The starting design is a 64-residue helical minibinder that rests its first two helices, and the loop between them, against a bacterial target, the transcriptional regulator TetR C-terminal Firmicutes type domain-containing protein.

Target sequence: MAKNTRELIIRALITLAKKNPQRSSFTMTEIAAEAGISRQAIYQKHFNNFEDIIEYIHEETNQHIFNVFNKYSPNNDGDPISFLADYILPLIYEKKEIINTLYTTQVDPCWKEFLREIYSGWVLKNVNYQLKYNFSKEDIAYIITTMAISFIEVWIRKENPIPPKEFRETFIQLSKTSLCDYIVS

Starting binder: SQVERAARFFEKAVDFFSAKFTRKQFEKFREVLPPEEFERLERLAEEAIERSRRRRRRRGRRRR

Structure prediction before any mutation:
């Protein structure tokens, strides 16, 4: 009963956010009405305010994925691009409705920046890469991270993203394609 | 630097999230930063939380 109520609340917020993609907050009255429940039902066992709901969504989408990244080992798991394609993209797809909403609306204005900062750190710690052109290790990690996030975003923000097994090879090829190779000269 | 970029993110995050949640988020950086750099981020993020508290106390006084 209570867990089904949280699902109703989250789906209501997704619906509201998609109808109003530039809004960064919604009232508990709006959310309750969309969910078809009373505000009291939300407050009693679930969330005290709008911020609590966004904090919950942030954790529901990010924590399991972050835990899987933390199990990555270059010695055991090999190439990090293939690791992303095989183990991370399916997890993103499992949460596609929520993650699509996070990418296509302003409901969580901290979402993309959080991803860039935490996963630049992950790349810096866990990935072997060449230093290039007098940029720091931190700069190159940020570039790698931002590119990977962009490829994932283009895929998951579509109305009906293709399944991860179908996207896998495209993701790998995007990662292998130099910027100049996208451009017709 | 990475610590300075992350600290800048948390300076903004304190306006959107609770102190408890903000701490939970910067604690995740322990997994991706060397210990000295994490300690520096922790100090900077806690300063951001305290500045947010001071802003709220000042706004509360003005509204009364």
């Amino acid at each position: 009963m209570a867990k089904n109520t949280r699902e109703l609340i989250i789906r209501a917020l997704i619906t509201l956010a998609k109808k109003n993609p530039q809004r960064s907050s919604f009232t508990m009255t709006e959310i309750a009405a969309e969910a078809g429940i009373s505000r009291q039902a939300i407050y009693q066992k679930h969330f005290n305010n709008f911020e609590d709901i966004i904090e919950y969504i942030h954790e529901e989408t990010n924590q399991h994925i972050f835990n899987v990244f933390n199990k990555y080992s270059p010695n055991n798991d090999g190439d990090p691009i293939s690791f992303l394609a095989d183990y991370i993209l399916p997890l993103i797809y499992e949460k596609k409705e929520i993650i699509n909403t996070l990418y296509t609306t302003q409901v969580d204005p901290c979402w993309k920046e959080f991803l860039r900062e935490i996963y630049s750190g992950w790349v810096l710690k866990n990935v072997n890469y060449q230093l290039k052109y007098n940029f720091s290790k931190e700069d190159i990690a940020y570039i790698i991270t931002t590119m990977a996030i962009s490829f994932i975003e283009v895929w998951i923000r579509k109305e009906n993203p293709i399944p991860p097994k179908e996207f896998r090879e495209t993701f790998i090829q995007l990662s292998k394609t130099s910027l100049c190779d996208y451009i017709v000269s | 630097s990475q610590v300075e970029r992350a600290a800048r993110f948390f300076e903004k995050a304190v306006d959107f999230f609770s102190a408890k949640f903000t701490r939970k988020q910067f604690e995740k950086f322990r997994e991706v930063l060397p210990p000295e750099e994490f300690e520096r981020l922790e100090r900077l993020a806690e300063e951001a939380i305290e500045r947010s508290r001071r802003r709220r106390r000042r706004r509360g006084r003005r509204r009364r």

On the binder's first helix, Arg5 and Lys12 form salt bridges with target Glu117 and Glu113, while Phe9 and Phe16 gather around target Cys110. The binder's loop and the start of its second helix meet target Glu55. Farther along, binder Phe29 and Val32 cover a nonpolar patch that includes target Phe66, Ile118 and Trp122. Every structure and binding outcome here is computed, not measured.

## Variant 1: F9R

Is the effect of F9R on affinity positive, negative or null?

Prediction: Strongly negative. Binder Phe9 nestles against target Cys110, Glu113 and Phe114, whereas the arginine variant has no reliably modelled placement. A charge probably suits this partly nonpolar site poorly. The starting design remains the current lead.

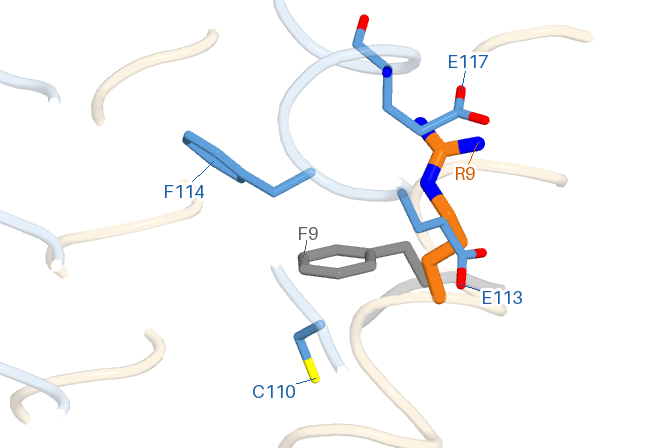
F9R overlaid on the earlier pose near target Cys110, Glu113 and Phe114, with the old side chain gray, the new one orange and target residues blue. Throughout, dashed lines are the polar contacts of just the one model drawn; the text follows the consensus of the predictions, so the two can differ.

## Variant 2: K24Y

Which way does affinity move with K24Y?

Prediction: Sharply downward. Lys24, on the binder's second helix, only grazes target Glu59, yet with tyrosine no convincing complex emerges. That faint contact does not explain the loss.

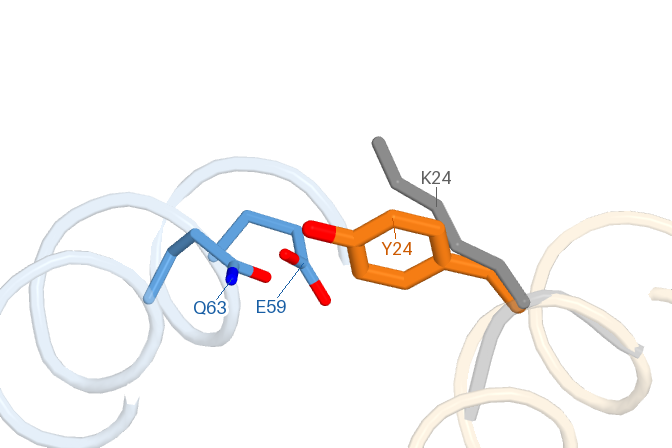
K24Y overlaid on the earlier pose, beside target Glu59 and Gln63.

## Variant 3: K28R

Should K28R be considered a gain-of-binding variant?

Prediction: No, it loses binding. On the second helix, arginine keeps lysine's salt bridge to target Glu59, hydrogen bond to Gln63 and contact with Phe66. The cost may lie elsewhere: binder Glu31 and Val32 leave target Phe66, although binder Gln25 gains target Phe114. Binder Phe16 also trades target Cys110 for Glu51 and Ile54.

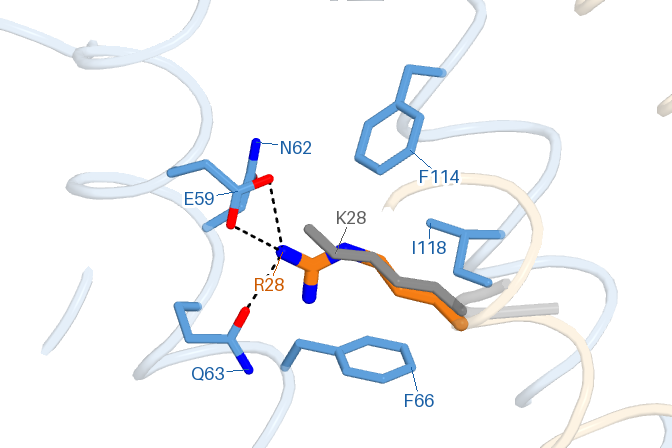
K28R with target Glu59, Gln63 and Phe66.

## Variant 4: Q25K and E31R

How does a binder with Q25K and E31R compare with the current lead?

Prediction: It probably underperforms. Binder residue 25 moves its hydrogen bond from target Glu59 to His58 and touches Phe114, while binder Arg31 keeps the glutamate's contacts. Binder Phe21 and Lys28 also lose target Glu59, which may account for the decline, but neither swap can be singled out.

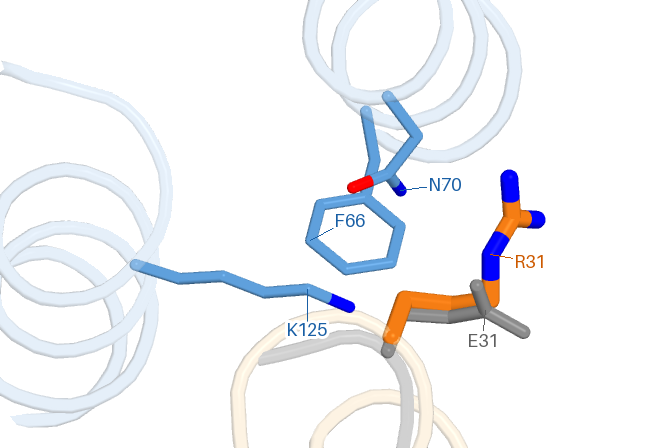
E31R with target Phe66, Asn70 and Lys125.

## Variant 5: F21M

Does F21M improve complementarity at the interface?

Prediction: Yes, binding improves. Early in the binder's second helix, Phe21 lies against target Glu55, His58 and Glu59, whereas methionine settles on Glu51, Ile54 and Glu55. The loop adjusts: binder Ser18 gains a hydrogen bond to target Glu51 and loses its backbone bond to Glu55, and binder Phe17 leaves target Ile54 and Glu55. A flexible nonpolar chain seems to fit here better than a rigid ring. This variant becomes the current lead.

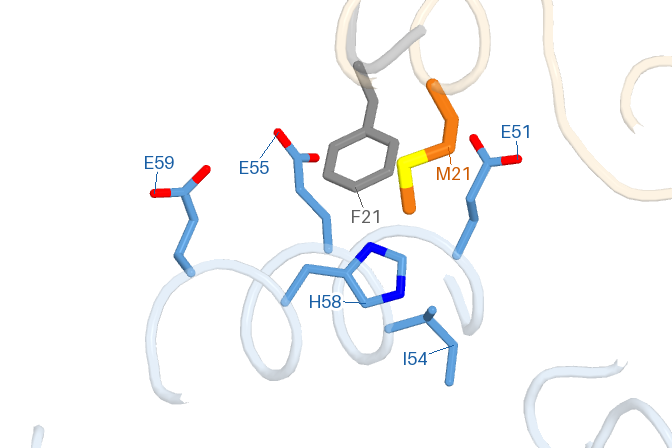
F21M with target Glu51, Ile54, Glu55, His58 and Glu59.

## Variant 6: R5K

What is the likely effect of R5K?

Prediction: Likely a large loss in binding. Binder Arg5 pairs with target Glu117 and leans on Tyr142, while lysine abandons both for a salt bridge to target Asp139. Charge alone appears insufficient, perhaps because arginine's flat tip can pair and pack at once.

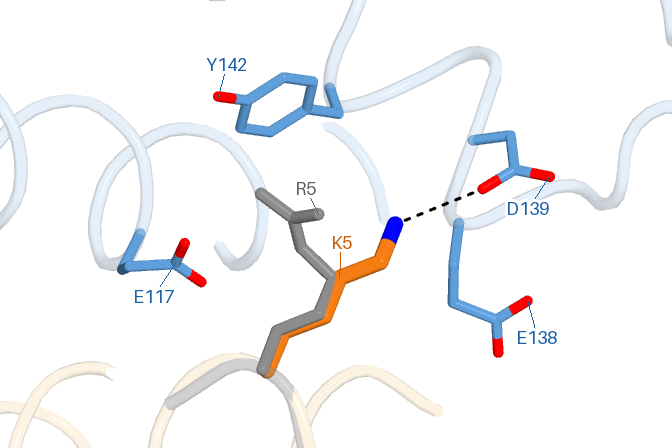
R5K with target Glu117, Asp139 and Tyr142.

## Variant 7: M21I

Is the effect of M21I on affinity positive, negative or null?

Prediction: Negative, by a wide margin. Isoleucine retains target Glu51 and Glu55 but loses Ile54. Though also nonpolar, its shorter, branched chain probably lacks methionine's reach.

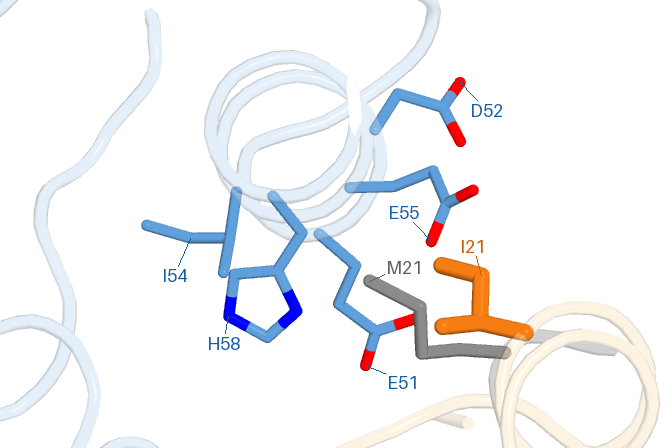
M21I with target Glu51, Ile54 and Glu55.

## Variant 8: M21N

In which direction does M21N move affinity?

Prediction: Steeply downward. Methionine's fit against target Glu51, Ile54 and Glu55 gives way to a binder that cannot be placed with confidence. Short, polar asparagine is presumably a poor partner for target Ile54.

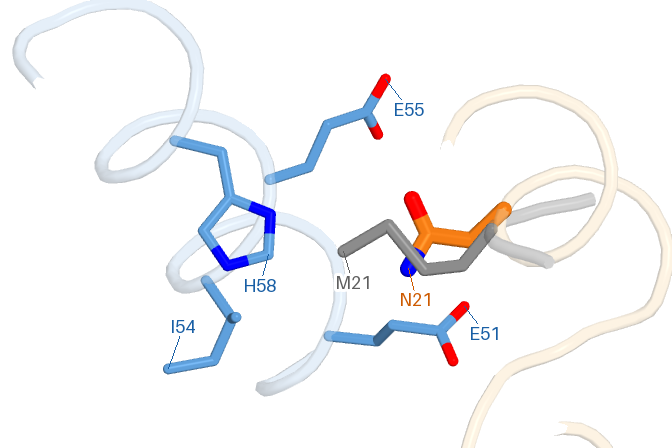
M21N overlaid on the earlier pose, near target Glu51, Ile54 and Glu55.

## Variant 9: F16G and Q25K

Do F16G and Q25K together make a gain-of-binding variant?

Prediction: No, it loses binding heavily. In the current lead, binder Phe16 covers target Pro109 and Cys110, and binder Gln25 touches target Phe114. The variant has no dependable bound arrangement. Glycine removes the ring and may loosen the first helix, but its effect cannot be separated from the lysine's.

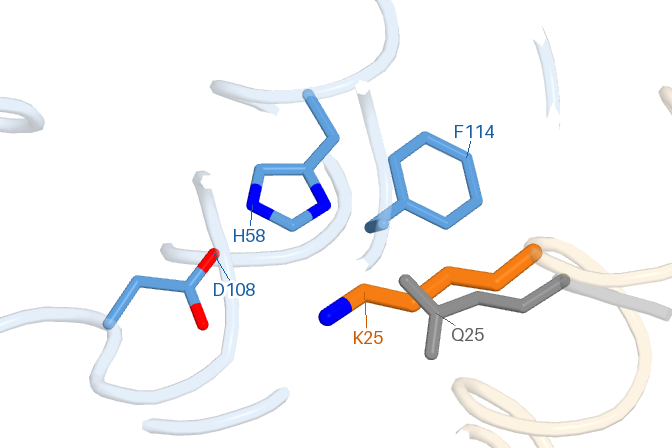
Q25K with target His58, Asp108 and Phe114.

## Variant 10: F16R

How does F16R fare against the current lead?

Prediction: It probably falls far short. With arginine in place of the ring that covers target Pro109 and Cys110, the binder's position becomes uncertain. This small nonpolar surface likely offers a charged group little in return for shedding water.

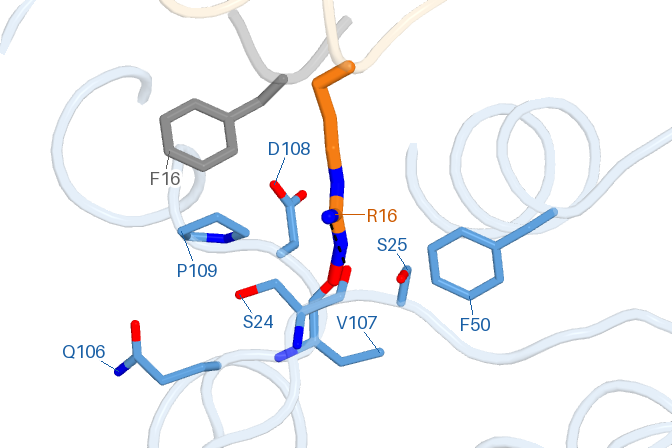
F16R with target Gln106, Val107, Asp108 and Pro109.

## Variant 11: R5E

Does R5E improve the fit to the target?

Prediction: No, binding worsens greatly. The swap removes the arginine that pairs with target Glu117, and no credible complex results. Glutamate is probably repelled by target Glu117 and nearby Asp139.

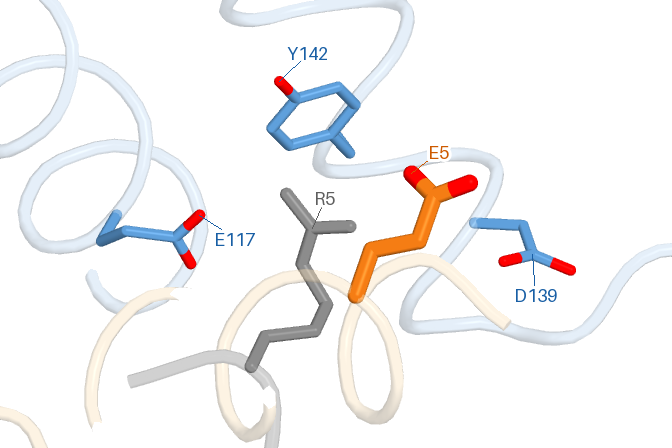
R5E overlaid on the earlier pose, beside target Glu117, Asp139 and Tyr142.

## Variant 12: K20M and Q25W

What is the likely effect of K20M with Q25W?

Prediction: Likely a major loss in binding. On the binder's second helix, Lys20 forms a salt bridge with target Glu55, which methionine merely brushes. Binder Trp25 keeps target Phe114 and adds His58 and Cys110, but binder Phe29 loses its hold on that phenylalanine. The missing charge pair, crowding by tryptophan, or both could be responsible.

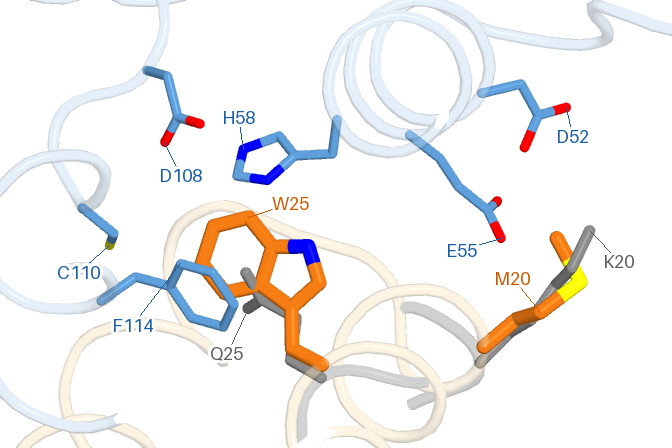
K20M and Q25W with target Glu55, His58, Cys110 and Phe114.

## Variant 13: R5Y and M21Y

Is the joint effect of R5Y and M21Y on affinity positive, negative or null?

Prediction: Strongly negative. Binder Tyr5 hydrogen-bonds to target Asp139, giving up Glu117 and Tyr142. Binder Tyr21 hydrogen-bonds to target His58 but loses Glu51 and Ile54, and binder Ser18 also releases target Glu51. The new bonds apparently do not repay these losses, though each swap's share is unknown.

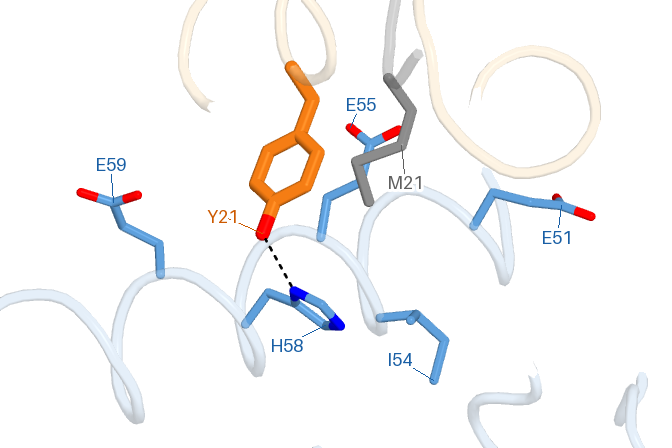
M21Y with target Glu51, Ile54, Glu55 and His58.

## Variant 14: F9M and M21S

Which way does affinity move with F9M and M21S?

Prediction: Far downward. The swaps remove the ring beside target Phe114 and the long chain reaching target Ile54, leaving no trustworthy model of the complex. Poorer packing at either site could explain this.

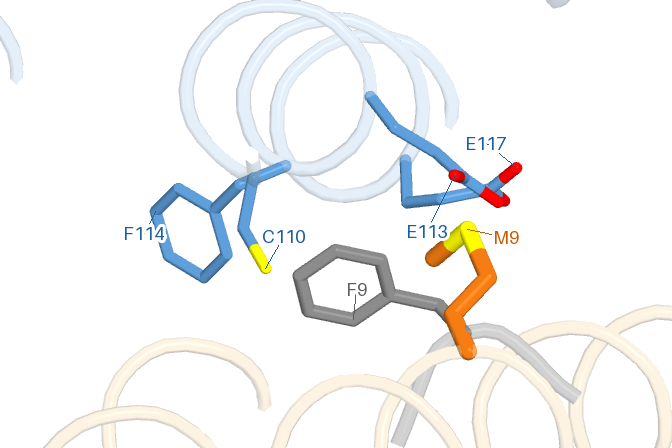
F9M overlaid on the earlier pose, near target Cys110, Glu113 and Phe114.

## Variant 15: F17Y and R59T

Should F17Y with R59T count as a gain-of-binding variant?

Prediction: Yes, it gains binding. In the binder's loop, Phe17 touches target Cys110. Tyrosine keeps that contact and also rests against target Asp108 and hydrogen-bonds to it, as suits a ring tipped with a hydroxyl. Binder residue 59, on the third helix, has no lasting target contact before or after. Tyrosine thus offers a plausible explanation, but neither swap is tested alone. Both join Met21 in the current lead.

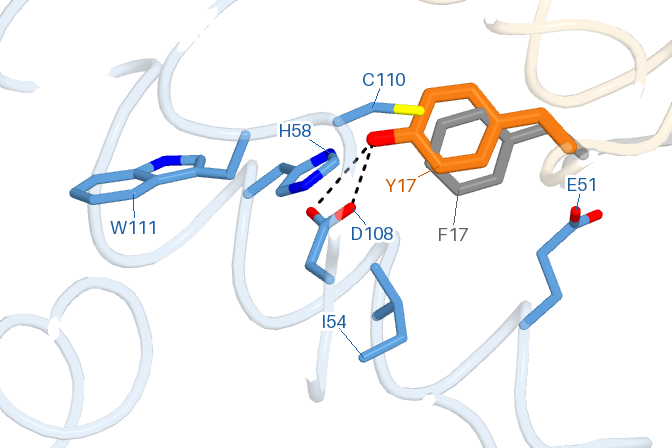
F17Y with target Asp108, Cys110 and Trp111.

## Variant 16: E31Y

How does E31Y compare with the current lead?

Prediction: It probably underperforms badly. Binder Glu31 lies against target Phe66 and makes a backbone hydrogen bond with target Lys125. With tyrosine, the binder finds no well-defined position, and the contacts do not reveal why.

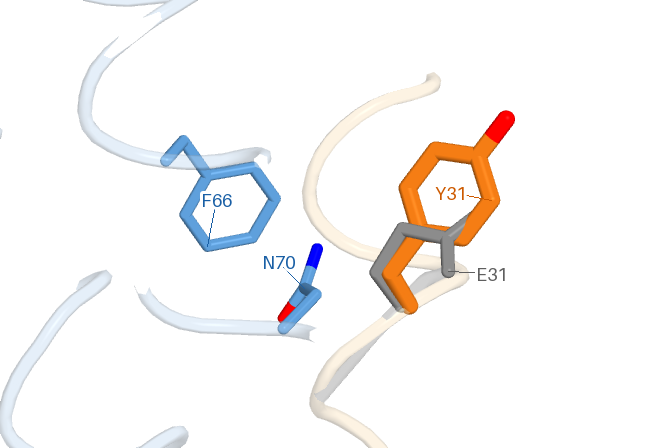
E31Y overlaid on the earlier pose, beside target Phe66 and Asn70.

## What this target wants

The best design carries F21M, F17Y and R59T. Its interface is confidently modelled, and it is predicted to bind far better than the starting design.

Final binder: SQVERAARFFEKAVDFYSAKMTRKQFEKFREVLPPEEFERLERLAEEAIERSRRRRRRTGRRRR

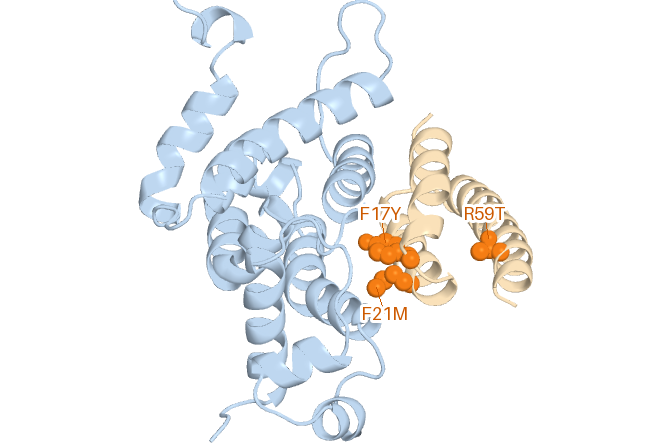
The whole final complex, with the target pale blue, the binder pale orange and the side chains changed by F17Y, F21M and R59T as orange spheres.

The predictions favor a nonpolar core edged with partners for the target's acidic residues. Binder positions 9 and 16 do best with phenylalanine against the surface formed by target Pro109, Cys110 and Phe114. Binder Phe29 and Val32 extend that core toward target Ile118 and Trp122, although neither is varied. Binder position 21 prefers long, flexible methionine reaching target Ile54 over phenylalanine, isoleucine or asparagine.

At the edges, the predictions favor arginine specifically at binder position 5, facing target Glu117 and Tyr142. On the weaker evidence of paired swaps, they also favor binder Tyr17 beside target Asp108 and binder Lys20 beside target Glu55.

The predictions argue against putting arginine in place of the binder's Phe9 or Phe16, reversing the charge at position 5, or installing tyrosine at 24 or 31. Even trading lysine and arginine, at binder position 5 or 28, is expected to cost binding.